The starting design was an antibody Fv whose heavy and light variable domains sat across loops and neighbouring helices of a RecG C-terminal domain-containing protein (ATP-dependent DNA helicase) from Pseudomonadota. Nothing here was measured; every structure and outcome is a computed prediction.

Target sequence: MAESHVVSGLIAKRAEMAGLIDHHKKELSRIAGDLAHVDATIKLFAPEINLRTMHVKAHRQRNQFFRPGECQRLVLEDFRAADGAALSSRQIADQLASKKGLGADMTVQMQKNALAVLHRLEKVGMVVPAGRDGQAQTWKLV

Starting design: VH: QVQLVQSGAEVKKPGASVKVSCKAFGYTFTNYRMHWVRQAPGQGLEWVGWIDPDDGRTRYAQKFQGRVTMTRDTSISTAYMELSRLRSDDTAVYYCARLSGTQASGFASWGQGTMVTVSS VL: DIQMTQSPSSVSASVGDRVTIACQASQYSKYGVNWYQQRPGKAPQLLIYAADRLQSGVPSRFSGSGSGTDFTLTINSLQPEDFATYYCQQRLDGVWTFGGGTKLEIK

Residues are numbered sequentially along each chain, not by an antibody convention. Heavy R33 and light R91 both formed salt bridges with D83, in a target loop. Heavy N31 lay against target A86 and G131, while heavy D52 and D54 paired with target K140 on a strand. On the helical side, light K30 paired with target E77 and heavy Q103 rested on target Q95. Each round was compared with the reference, the best design up to that point.

In round 1, the predicted verdict on light G94S was improved binding. The glycine, in CDR-L3, had made no lasting contact with the target, whereas serine formed a hydrogen bond to target D83. A small hydroxyl group suits a carboxylate partner, and it probably fitted here without crowding its neighbours. The change was carried forward.

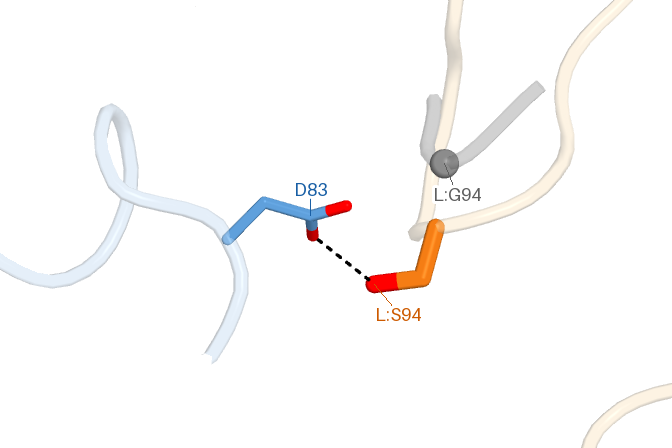
Light G94S beside target D83, with the old side chain gray, the new one orange and target residues blue. Only one of the repeated predictions is pictured each time, with dashes for its possible hydrogen bonds; the text counts only contacts that most of the models share.

Round 2 tested light W96Y, which likely won on binding against the reference. Tryptophan had both leaned on target D83 and hydrogen-bonded to it; tyrosine kept only the hydrogen bond. No contact was added to account for the gain, although a smaller ring bearing a hydroxyl may suit this polar site better. Light Y96 joined S94 in the reference.

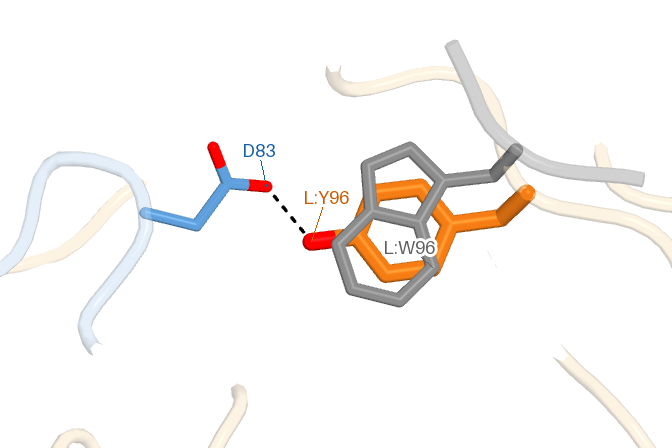
Light W96Y beside target D83.

The light R91L variant of round 3 was predicted to bind the target far worse. Arginine had formed a salt bridge with target D83, lain against A81 and D83, and hydrogen-bonded to the backbone of R80 and A81. Leucine has neither charge nor side-chain donors, which probably explains the loss, but the variant could not be placed reliably on the target. Light R91 stayed.

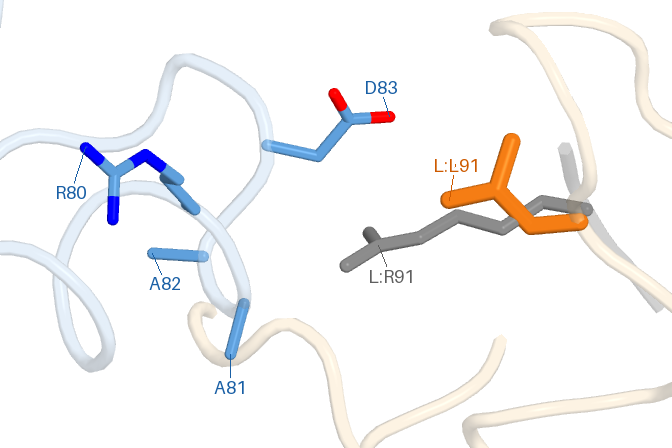
Light R91L laid onto the earlier design's pose, with target R80, A81, A82 and D83.

In round 4, the computed affinity of heavy R33E declined steeply relative to the reference. This CDR-H1 arginine had engaged both the charge and the backbone of target D83 while resting against D83 and G84. The variant yielded no dependable bound structure. Glutamate would presumably have brought a negative charge toward the aspartate, replacing attraction with repulsion, and the change was dropped.

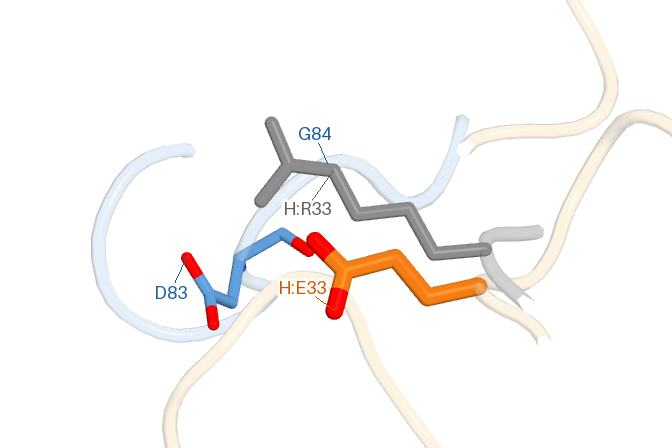
Heavy R33E laid onto the earlier design's pose, with target D83 and G84.

Round 5 introduced heavy T28I+L99M, and the modelled consequence for complex formation was a loss. Heavy T28 had touched target G131 and hydrogen-bonded to the backbone of R132; isoleucine spread over G131, R132 and D133 without that bond. Heavy L99 had only grazed target A82 and D83, and methionine made no persistent contact. Heavy N31 also lost its packing against target G131. Trading a hydrogen bond for nonpolar contact on a polar loop may have been unfavorable, but neither change was tested alone. Both were discarded.

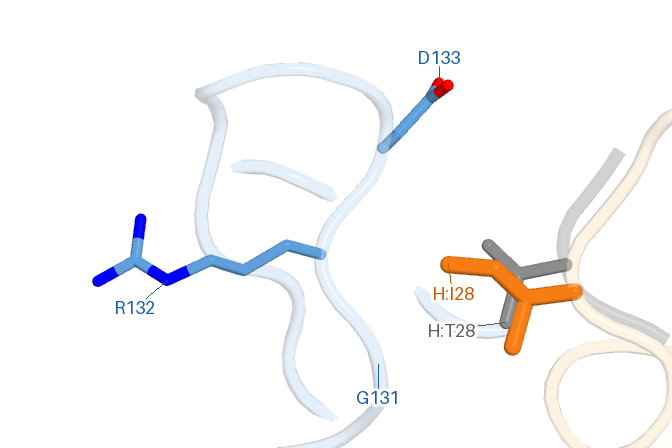
Heavy T28I beside target G131, R132 and D133.

Predicted affinity following light S94E, in round 6, turned out much lower. Serine's hydrogen bond to target D83 gave way to a carboxylate close to that same acidic residue. The likely cost was twofold, with a donor removed and a like charge put in its place. The reference kept its serine.

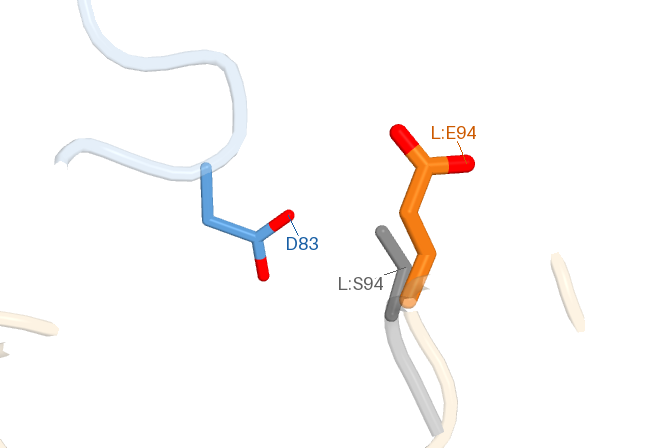
Light S94E beside target D83.

The computed verdict on heavy Y32V, in round 7, was essentially unchanged binding. Tyrosine had rested on target A85, whereas the shorter valine had no consistent partner. The aromatic contact therefore seemed to contribute little, a reminder that a residue can touch the target without being needed. With no gain to adopt, heavy Y32 remained.

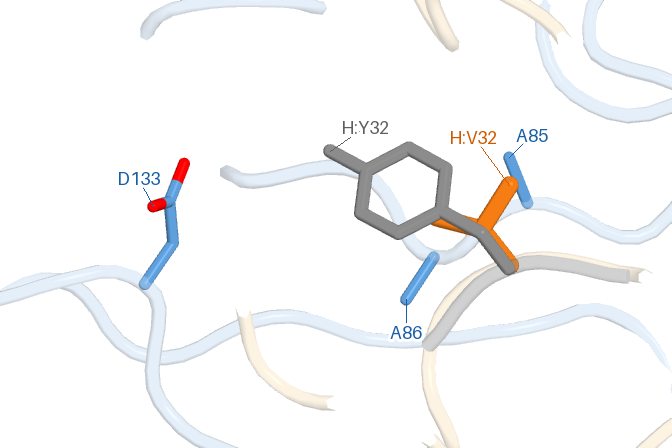
Heavy Y32V with target A85, A86 and D133.

In round 8, heavy T102H likely tied with the reference on binding. Threonine, in CDR-H3, had just brushed target L87 and Q91, and histidine brushed only Q91. At this fringe of the interface there was apparently little to lose, and the larger ring found nothing to grip. The change was not retained.

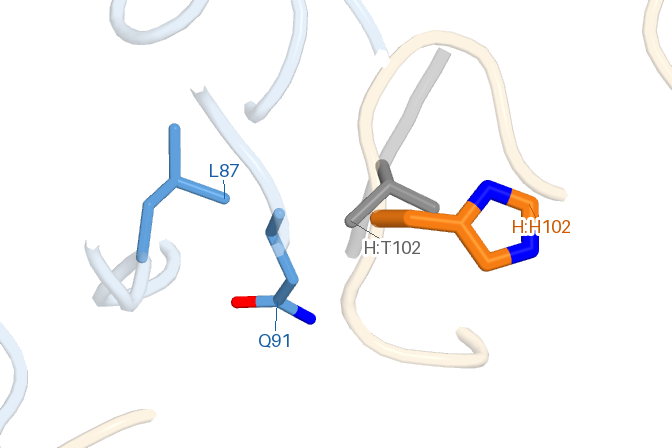
Heavy T102H near target L87 and Q91.

Round 9 produced light R91M, a variant expected to bind the target far worse. No trustworthy arrangement of the complex emerged. Methionine is long and flexible, but it cannot reproduce arginine's salt bridge to target D83 or its hydrogen bonds to the R80 and A81 backbone. Taken with the leucine result, this suggested that nonpolar bulk could not stand in for the guanidinium group, and the arginine was kept.

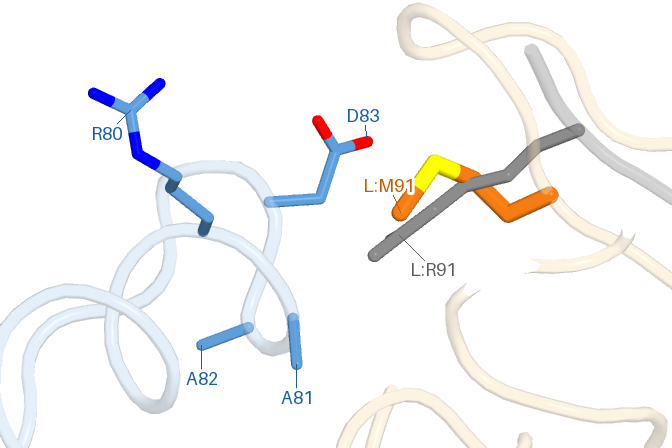
Light R91M with target R80, A81, A82 and D83.

In silico, the affinity of heavy T30Y+N31L fell far below that of the reference in round 10. The heavy T30 backbone had hydrogen-bonded to target K140. Heavy N31 had nestled against target A86 and G131, bonding to the backbone of each and to T138. Leucine lacks asparagine's polar amide, a plausible cause of the loss. However, the variant's placement was uncertain and the tyrosine may have contributed too. Neither change was kept.

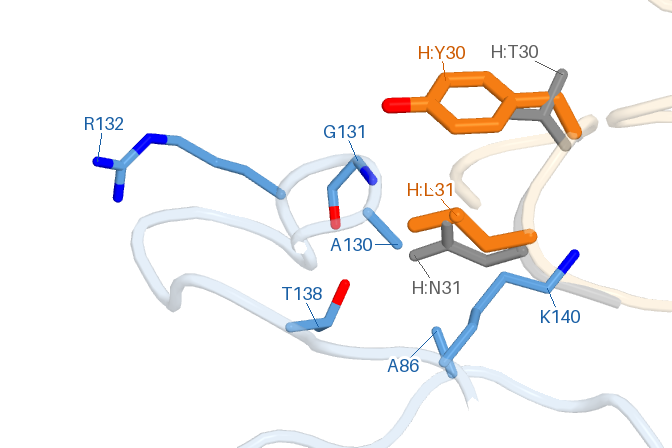
Heavy T30Y+N31L laid onto the earlier design's pose, with target A86, G131, T138 and K140 among the residues drawn.

For heavy T28E+R33D, in round 11, the predicted consequence was a large loss in complex formation. The changes removed the threonine that had bonded to the target R132 backbone and the arginine that had held D83, and no binding position could be assigned with confidence. An acid at heavy position 33 probably repelled target D83, as proposed for heavy R33E, although the share due to T28E could not be separated. The pair was set aside.

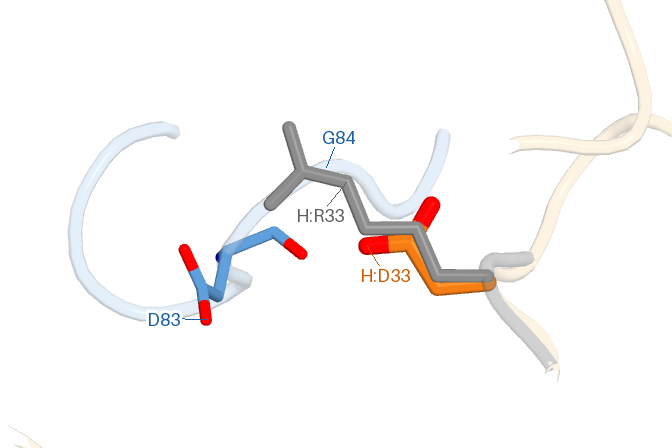
Heavy R33D laid onto the earlier design's pose, with target D83 and G84.

After heavy R33K+D52E, in round 12, modelled affinity turned out much lower. The original residues had formed salt bridges with target D83 and K140, respectively. Both changes preserved charge, yet the variant had no reliable bound arrangement. Lysine lacks arginine's flat array of donors, and glutamate reaches farther than aspartate, so geometry probably mattered at one or both sites. The reference stood.

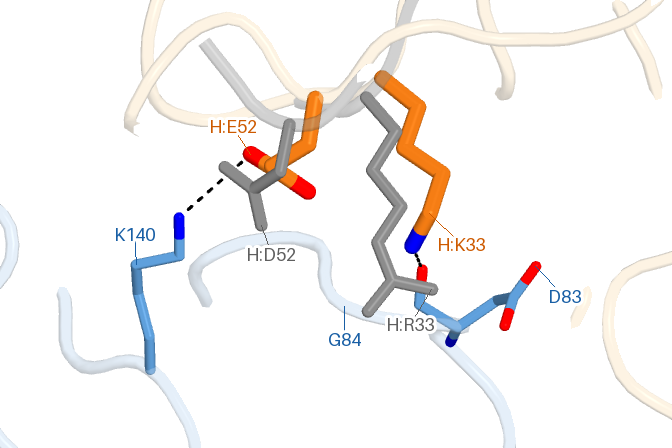
Heavy R33K+D52E with target D83, G84 and K140.

In round 13, the predicted verdict on heavy D54A+Q103P was improved binding. Alanine gave up the heavy D54 salt bridge and scarcely reached target K140, which still paired with heavy D52. Where glutamine had rested only on target Q95, proline lay against A81, L87 and Q95, and neighbouring heavy A104 gained a backbone-to-backbone hydrogen bond with target A81. The compact ring may have suited this largely nonpolar patch and steadied CDR-H3, but the gain could be assigned only to the pair. Both changes entered the reference.

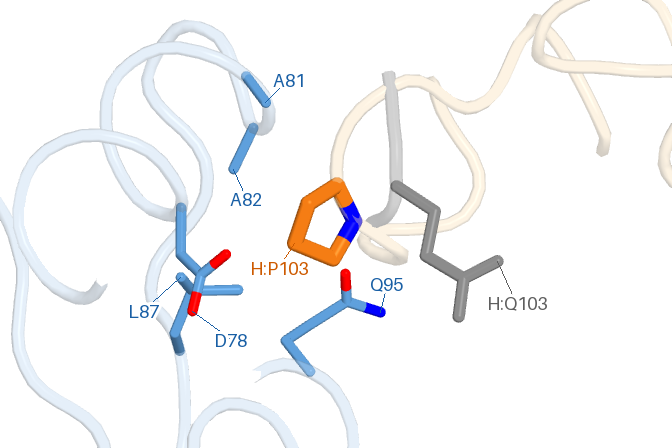
Heavy Q103P with target D78, A81, A82, L87 and Q95.

Against this reference, light S94Y likely lost on binding by a wide margin in round 14. Tyrosine pressed against target D83 but did not reproduce serine's hydrogen bond. Both residues carry a hydroxyl, but the bulky ring presumably held it in an unsuitable place. Serine was retained.

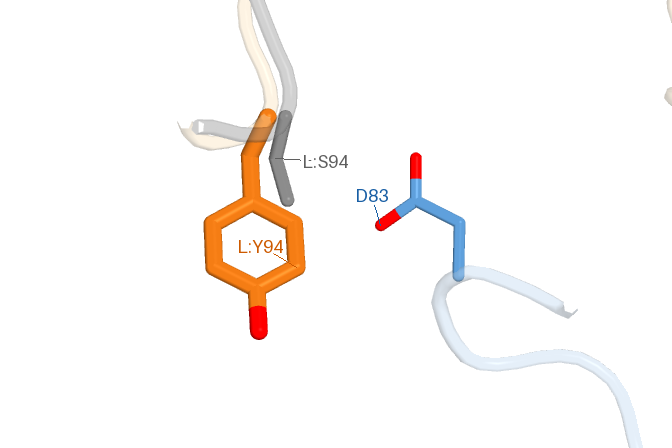
Light S94Y beside target D83, with the old binder laid onto the new pose.

The heavy N31M+D52Y variant of round 15 was computed to bind the target far worse. Methionine preserved the backbone bond with target A86 and touched A86, A130, R132, D133 and T138, but lost asparagine's hydrogen bonds to G131 and T138. Tyrosine replaced the salt bridge to target K140 with a hydrogen bond, and the heavy T30 backbone lost its own bond to that lysine. Broader packing apparently did not repay these polar losses, though the two changes were not separated. Both were dropped.

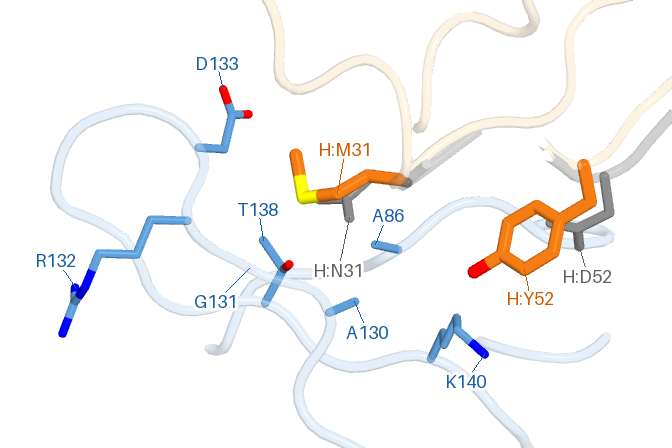
Heavy N31M+D52Y with target A86, A130, G131, R132, D133, T138 and K140.

In round 16, the calculated affinity of light S94G declined relative to the reference. Restoring glycine removed the hydrogen bond to target D83, and the salt bridge between light K30 and target E77 also disappeared. The result mirrored round 1 and supported a role for the hydroxyl in this altered background as well. Light S94 stayed.

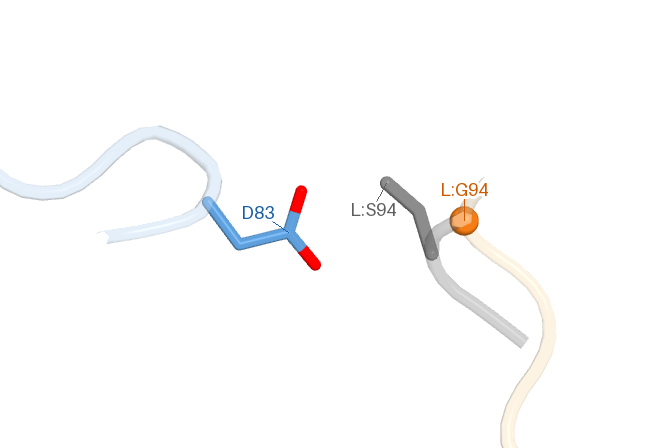
Light S94G beside target D83.

The best design overall was that of round 13, which combined light G94S+W96Y with heavy D54A+Q103P. It ranked far above the start in predicted binding, and its interface was modelled with confidence.

Final design: VH: QVQLVQSGAEVKKPGASVKVSCKAFGYTFTNYRMHWVRQAPGQGLEWVGWIDPADGRTRYAQKFQGRVTMTRDTSISTAYMELSRLRSDDTAVYYCARLSGTPASGFASWGQGTMVTVSS VL: DIQMTQSPSSVSASVGDRVTIACQASQYSKYGVNWYQQRPGKAPQLLIYAADRLQSGVPSRFSGSGSGTDFTLTINSLQPEDFATYYCQQRLDSVYTFGGGTKLEIK

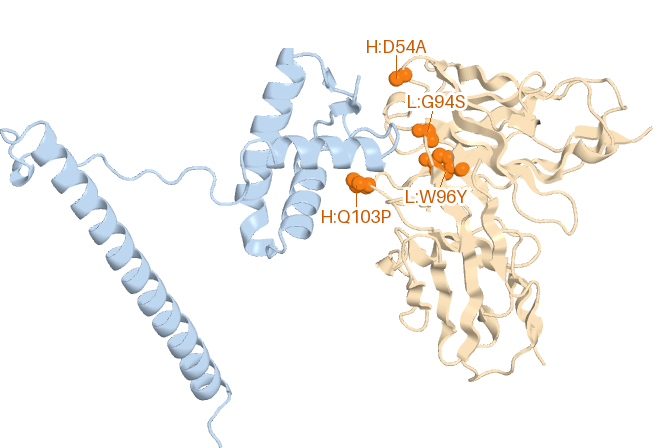
The whole final complex, with the target pale blue, the binder pale orange and the side chains that differ from the start as orange spheres.

Above all, the predictions favored surrounding target D83 with positive charge and well-placed donors: arginine at heavy 33 and light 91, a small serine at light 94, and tyrosine at light 96. They also favored a polar hold on the adjoining surface, with heavy T28 and N31 bonding to the target's loops and heavy D52 pairing with target K140, although the evidence for these positions came from combined changes. Proline at heavy 103, against target A81, L87 and Q95, was favored together with alanine at heavy 54, while heavy 32 and 102 each tolerated the substitution tried. The predictions argued against acidic side chains near target D83, nonpolar replacements for light R91, bulk at light 94, and giving up hydrogen bonds in CDR-H1 for broader nonpolar contact.